User: Here is the target, the outer membrane lipoprotein carrier LolA: MKRRTFLFAGLLALLPVSAHADDALLKEIAARVADSPVLRAEFSQTKTLAAMRKPFRIAGHFTYARDAGVLWQVASPYTVRYLIDARGTVEIGPDGQRKARASREAAGAAQAGQIMQALLSADLAPLQSSFELKPVRGADRWHVTLTPRKAEVARHLEHITVAGNTAVEQVDIFEAGGDHTEIRFTAIERDTRLNDAETALFARPD

Here is the starting design, a 76-residue minibinder: SLSFFLGIANLGGFFQPADPDAPDKISDNYVVVRVEFNGKVVVVRMLTPNLPPEEKEKLKKYLKKKIKKILKDASQ

Folding the sequences together gives this model.
């Protein structure tokens, strides 16, 4: 004879309160990462490709200027500089020559530059339209996981994690298929202005 | 879009868009990969100092496959 079974599968849907706490924690993270007009740091970056035996590693220095963008200076194992802003990325060779770009897609380039600046400043609230953000307060460092909302992006990007305390210290990018990028920041310095060389680089024509 | 994903995947500058007319190329210090799908062309350059020639071929094949999948999915 058949027995009745009670199914309470729907009860877990009654606890969605964490979304408001998450927004408050995101604001606290942005405030705790003391906002300076200029931020400089050393970086090390490791890219692991699922098909390759050895990871690729670069190291260098970056300058973030809130009103200009990012100067990303690779020093090891090769020398190259990138200017990264809402319009995209410009490569500067070791001779100071700017490389022509293959294309600059206005909407996509603007989003990528915007994402880079948000990640480096820990002002992540603007990314909520493109990513689900899950902040966590750790003992030493806060962490934020960014999960893409759109399926077309999620097919290629699993998630991004950002971690830090009074500045961003680590970014991890997890791609579908197992590719992974890790970026670590050290020797973090704050400033009120760019130097003359940096100012000249950021004043580039498009 | 495609530029959005390539921007995220290239955060920190391991590879960059290159001249759309450039062919596939393996050089001492870089690999250039050209992918065309449905009239769209993507050319990327990846700096590869100290990578042996056979590993550069493997890298080129991997990047072509990866970028083609991105282009194919973006066209749908």
């Amino acid at each position: 004879m058949k027995r009745r079974t009670f199914l309470f599968a729907g009860l877990l849907a009654l606890l969605p309160v964490s979304a408001h706490a998450d927004d408050a924690l995101l604001k606290e993270i942005a405030a705790r990462v003391a906002d300076s007009p200029v931020l400089r740091a050393e970086f090390s970056q490791t890219k692991t490709l699922a098909a390759m035996r050895k990871p690729f590693r670069i190291a260098g220095h970056f300058t973030y200027a809130r009103d200009a963008g990012v100067l990303w200076q690779v020093a090891s194992p090769y020398t190259v500089r990138y200017l990264i802003d809402a319009r995209g990325t410009v490569e500067i060779g070791p001779d100071g020559q700017r490389k022509a770009r293959a294309s600059r897609e206005a909407a996509g380039a603007a989003q990528a530059g915007q994402i880079m600046q948000a990640l480096l400043s820990a002002d992540l609230a603007p990314l909520q339209s493109s990513f689900e953000l899950k902040p966590v307060r750790g003992a030493d460092r806060w962490h934020v996981t960014l999960t893409p909302r759109k399926a077309e992006v999620a097919r290629h990007l699993e998630h991004i994690t950002v971690a830090g305390n009074t500045a961003v210290e680590q970014v991890d990018i997890f791609e579908a298929g197992g590719d992974h990028t890790e970026i670590r920041f050290t020797a973090i310095e704050r400033d009120t202005r760019l130097n003359d060389a940096e100012t000249a680089l950021f004043a580039r024509p498009d | 879009s495609l530029s959005f994903f390539l921007g995220i995947a290239n955060l920190g500058g391991f590879f960059q868009p290159a001249d759309p007319d450039a062919p596939d190329k393996i050089s001492d210090n870089y690999v250039v990969v050209r992918v065309e799908f449905n009239g769209k062309v993507v050319v990327v350059r990846m700096l590869t100092p100290n990578l042996p020639p056979e590993e550069k071929e493997k890298l080129k094949k991997y990047l072509k496959k990866k970028i083609k999948k991105i282009l194919k999915d973006a066209s749908q």

How does it sit?

Advisor: The binder's first helix lays F4, F5 and I8 against a hydrophobic patch around LolA's I115 and L157. The following loop hydrogen-bonds to LolA's strands through its backbone, while the binder's third strand and second helix cover LolA's M52, F56 and Y78 and reach its acidic E175 and D179. All structures and binding outcomes here are predicted, not measured.

User: Classify the effect on binding of two binder swaps, E to D at position 55 and K to E at position 66.

Advisor: Decreased, by prediction. The shorter D55 still touches LolA's M52 but loses the salt bridge to its R53. E66 gives up bridges to LolA's E175 and D179, which probably repel it. Either loss could be responsible.

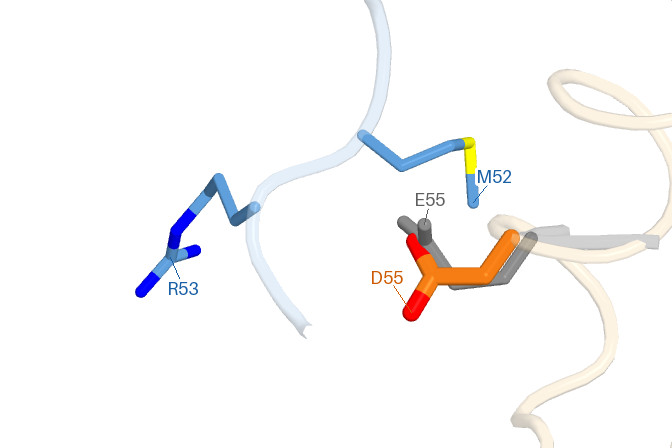
E to D at position 55, with the old side chain gray, the new one orange, and LolA's M52 and R53 blue. Here and below, any dashes link polar atoms that lie close in one sampled model; the text follows the consensus of the predictions, so the two can differ.

User: Is F to M at position 14, with S to A at position 75, an improvement?

Advisor: Yes, a predicted improvement, so this mutant becomes the incumbent, the design to build on. M14 meets the same LolA residues as the ring did: Q45, K47, F56, R57 and I58. Position 75 has no steady contact either way. Flexible methionine may fit better, or alanine may stabilize the helix.

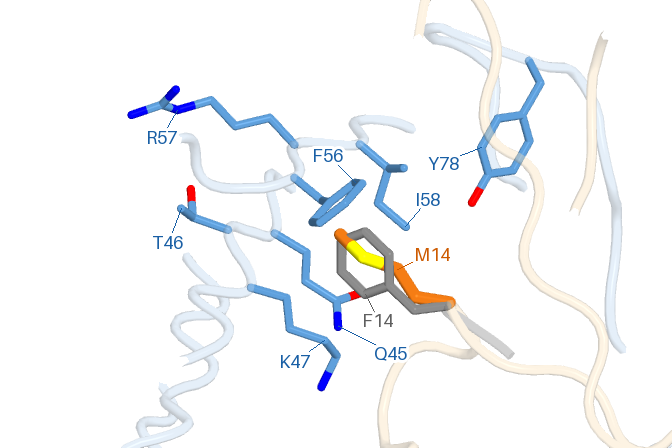
F to M at position 14, beside LolA's Q45, K47 and F56.

User: Consider L to Y at position 11 and P to L at position 49. Do they raise, lower or preserve binding?

Advisor: They lower predicted binding. Y11 adds contacts with LolA's V171 and I183, but L49 loses the target's Y78 and the binder shifts. Tyrosine may be too bulky for this pocket.

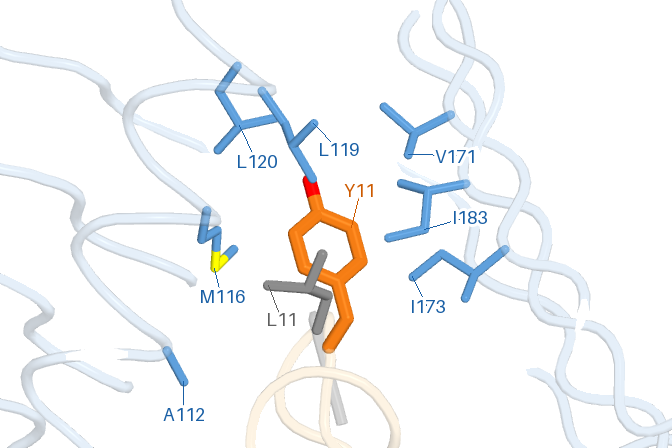
L to Y at position 11, among LolA's M116, V171 and I183.

User: Classify Q to D at position 16 with K to R at position 66.

Advisor: Predicted binding is sharply decreased. In the incumbent, Q16 rests on LolA's Y82 and hydrogen-bonds to it, whereas D16 does neither. R66 keeps both salt bridges, which casts suspicion on the shorter, charged aspartate without clearing arginine.

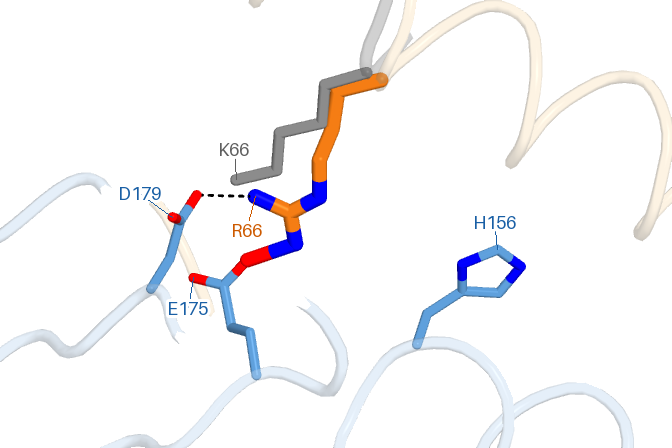
K to R at position 66, near LolA's E175 and D179.

User: Does F to Y at position 15, with K to W at position 58, improve on the incumbent?

Advisor: No, it's a large predicted step backward. Y15 keeps the contact with LolA's K47, but W58 loses lysine's contact with the target's M52. A bulky ring may not lie where the slender chain does.

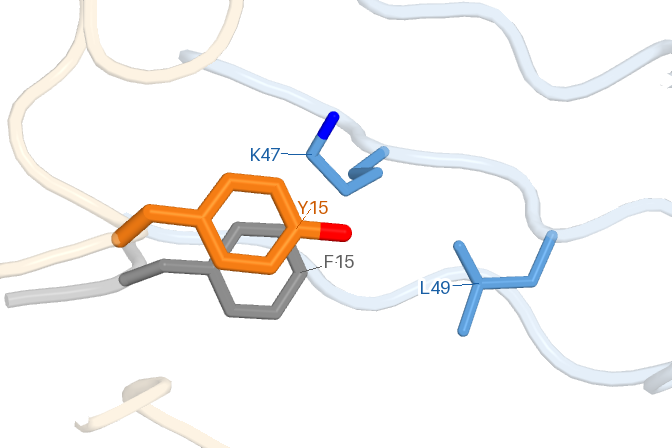
F to Y at position 15, beside LolA's K47 and L49.

User: Consider Q to L at position 16 and K to E at position 66. What happens to binding?

Advisor: They lower it greatly in the model. L16 still touches LolA's Y82, but its side chain cannot hydrogen-bond, and E66 again forfeits both salt bridges. The two polar losses probably add up.

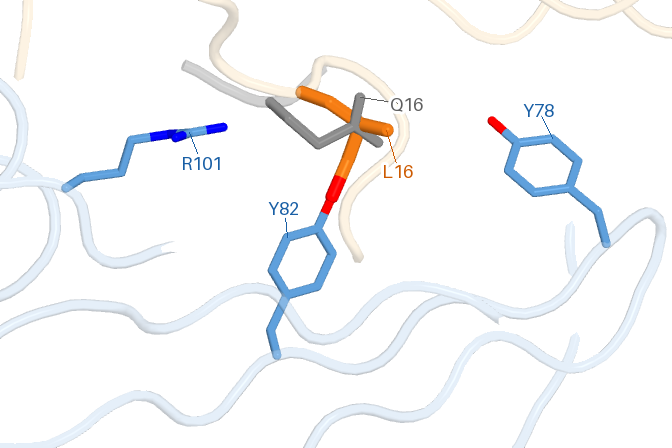
Q to L at position 16, near LolA's Y78 and Y82.

User: Classify L to E at position 2 with L to I at position 11.

Advisor: Essentially unchanged in the prediction, so the incumbent stays. Position 2 has no steady contact before or after. I11 keeps the backbone bond to LolA's Q45 and contacts with its M116 and I173, adding I115, so a similarly sized hydrophobe seems acceptable.

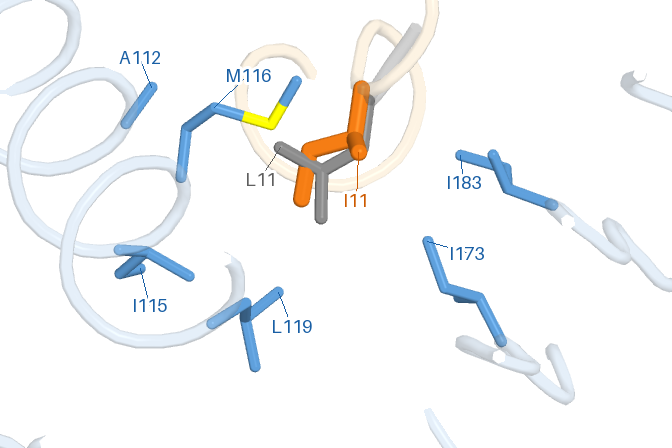
L to I at position 11, among LolA's I115, M116 and I173.

User: Is M to F at position 14, with Q to M at position 16, an improvement?

Advisor: No, it's a predicted step backward. The restored F14 has the same partners as methionine. M16 touches LolA's Y82 and T89 but lacks glutamine's hydrogen bond. That loss or the reversion could explain the drop.

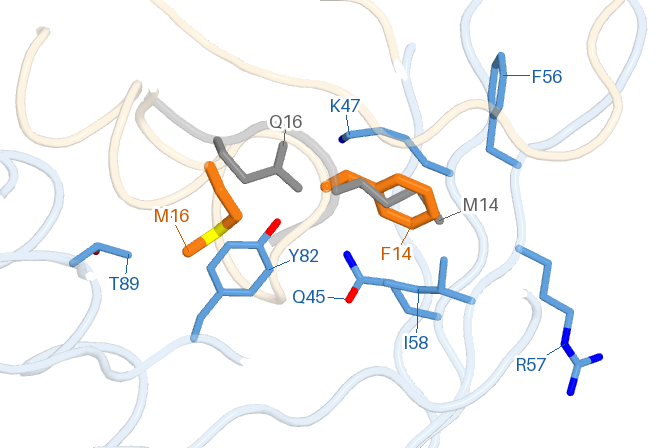
M to F at position 14 and Q to M at position 16, with LolA's F56, Y82 and T89.

User: Consider L to S at position 11 and M to L at position 46. How does binding respond?

Advisor: It is predicted to fall. Small, polar S11 keeps its backbone bond but loses LolA's M116 and I173. L46 only grazes the target's F56, where methionine rests. Both swaps thin the hydrophobic packing.

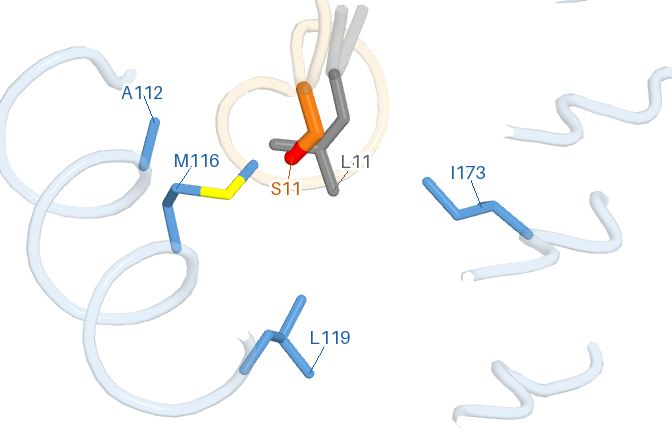
L to S at position 11, near LolA's M116 and I173.

User: Classify K to Y at position 58 with Y to F at position 62.

Advisor: Computed binding is greatly decreased. Y58 merely brushes LolA's M52. F62 retains the ring's contacts with LolA's L49, A51 and D179, but has no hydroxyl to bond to that aspartate. Either change may be costly.

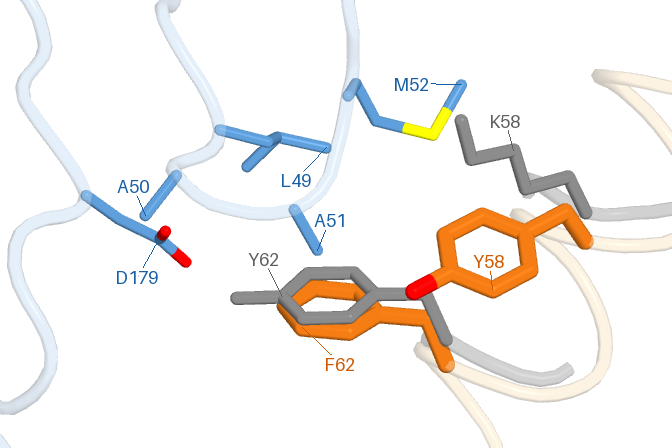
Y to F at position 62 and K to Y at position 58, with LolA's L49, M52 and D179.

User: Does A to H at position 9, with L to T at position 11, beat the incumbent?

Advisor: No, it's a modelled step backward. H9 trades a backbone bond to LolA's K47 for a hydrogen bond to its E175. T11 keeps leucine's partners and adds the target's I183, but may be too polar for them. The binder's F5 and I8 also lose some packing.

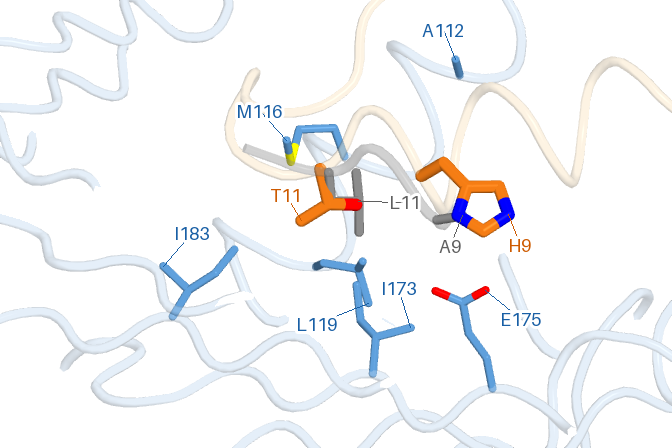
L to T at position 11 and A to H at position 9, with LolA's M116, I173 and E175.

User: Consider S to D at position 3 and L to I at position 11. Do they raise, lower or preserve binding?

Advisor: They roughly preserve it, by prediction, and the incumbent stays. D3 exchanges a hydrogen bond to the backbone of LolA's G108 for contact with its A107. I11 again covers leucine's contacts.

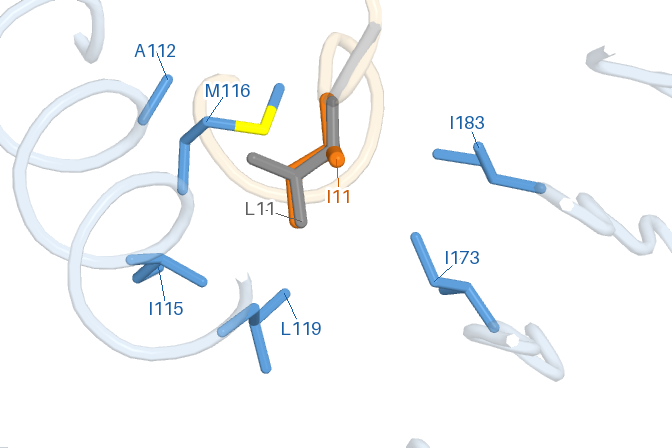
L to I at position 11, beside LolA's I115, M116 and I173.

User: Classify M to F at position 14 with Y to H at position 62.

Advisor: Decreased, in the model. F14 keeps the same neighbors. H62 still hydrogen-bonds to LolA's D179, but the smaller ring no longer lies against it. Tyrosine may suit this spot by doing both, although the reversion could also contribute.

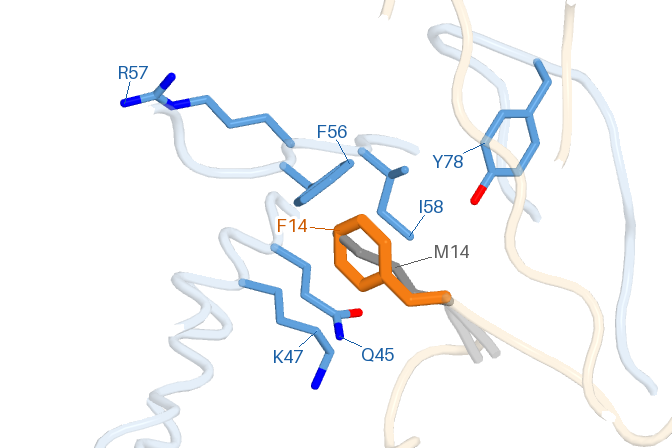
M to F at position 14, among LolA's K47, F56 and I58.

User: Is F to N at position 4, with L to F at position 51, an improvement?

Advisor: No, predicted binding slips back. F4 spans LolA's Q111, I115, S130, F131 and V153, while small, polar N4 reaches only the first. F51 keeps the contact with LolA's F56, so the lost ring is the likelier cause.

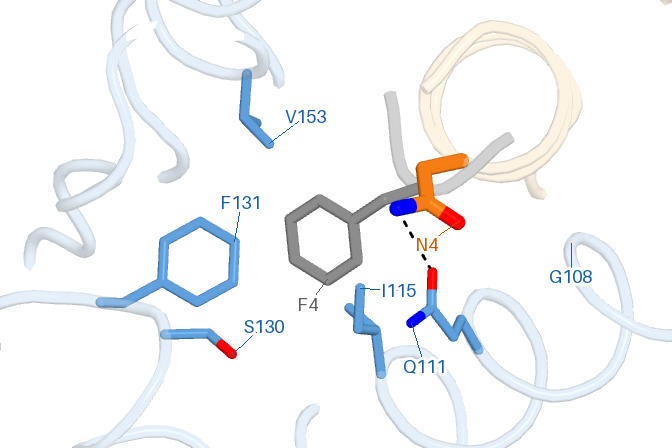
F to N at position 4, near LolA's Q111, I115 and F131.

User: Consider K to R at position 66 and K to Q at position 69. What do they do to binding?

Advisor: They are predicted to lower it. R66 gains hydrogen bonds to LolA's H156 and A176, but bridges only its E175, dropping D179. Position 69 skims LolA's H156 either way. Positive charge alone may not be enough at position 66.

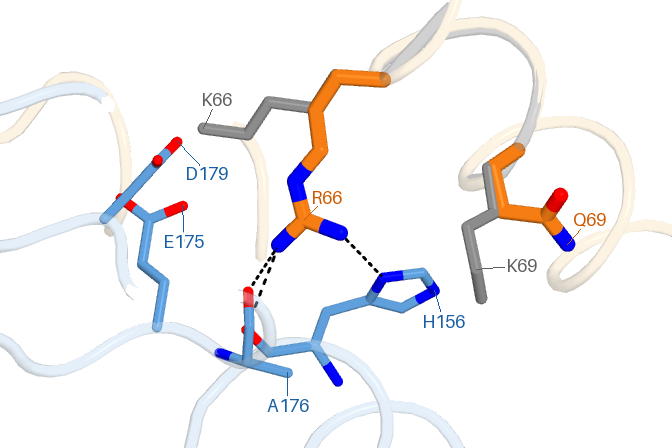
K to R at position 66 and K to Q at position 69, with LolA's H156, E175 and D179.

User: Classify S to H at position 3 with G to Q at position 13.

Advisor: Expected binding is decreased. H3 touches LolA's G108 without serine's hydrogen bond. Q13 leans on LolA's W72 and Y82, but the loop's backbone bonds to both disappear. Glycine probably permits the shape those bonds need.

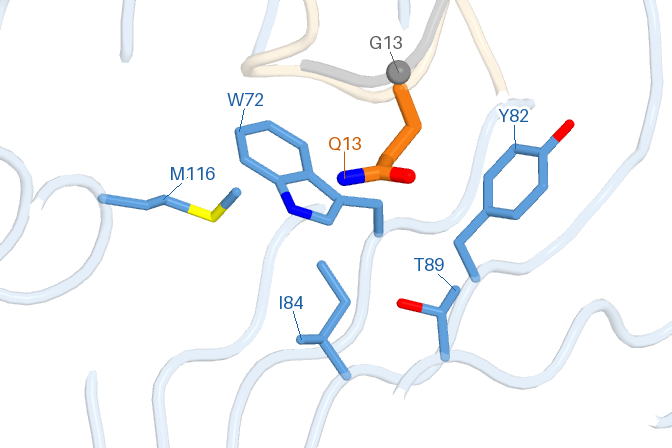
G to Q at position 13, beside LolA's W72 and Y82.

User: Is A to L at position 9, with P to V at position 17, an improvement?

Advisor: Yes, a predicted improvement, and this mutant becomes the incumbent. The direct contacts hardly explain it: L9 loses the backbone bond to LolA's K47 and only grazes that residue and E175, while V17 brushes LolA's A106 and A107, where proline has no steady contact. Elsewhere, the binder's M14 and N29 gain backbone bonds to LolA's Q45 and Y78, so the chain may settle better.

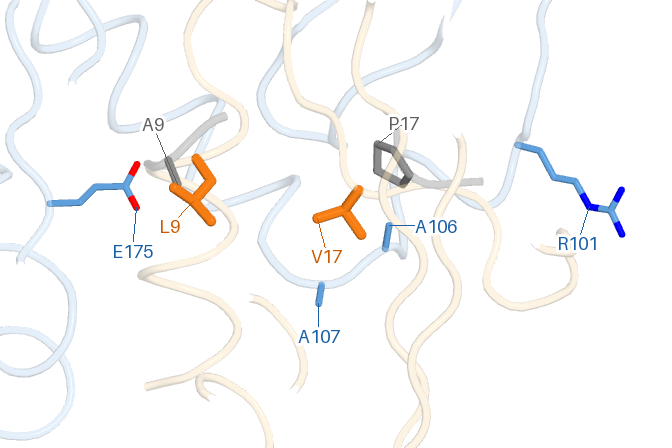
A to L at position 9 and P to V at position 17, with LolA's A106, A107 and E175.

User: Which design is best overall, and what does LolA want?

Advisor: The best is this one: SLSFFLGILNLGGMFQVADPDAPDKISDNYVVVRVEFNGKVVVVRMLTPNLPPEEKEKLKKYLKKKIKKILKDAAQ

It carries L9, M14, V17 and A75, and is predicted to bind far better than the start, with a confidently modelled interface.

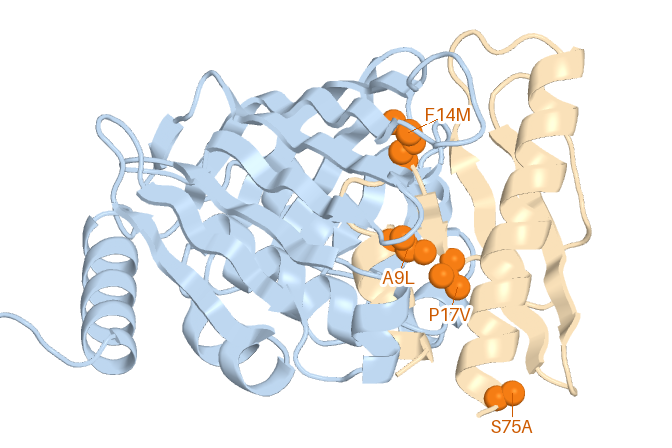
The final complex, with LolA pale blue, the binder pale orange, and side chains that differ from the start as orange spheres.

Because the swaps come in pairs, single-position lessons are inferences. The predictions favor a large hydrophobe such as F4 on the patch around LolA's I115, then a binder loop with leucine or isoleucine at 11, glycine at 13 and probably methionine at 14. They also favor Q16 against LolA's Y82, K58 along its M52, Y62 bonded to its D179, and K66 bridging its E175 and D179.

They disfavor polar or bulky residues at binder position 11, a side chain like glutamine's at 13, aromatics at 58, losing the tyrosine at 62, and an acid at 66 facing LolA's acidic pair.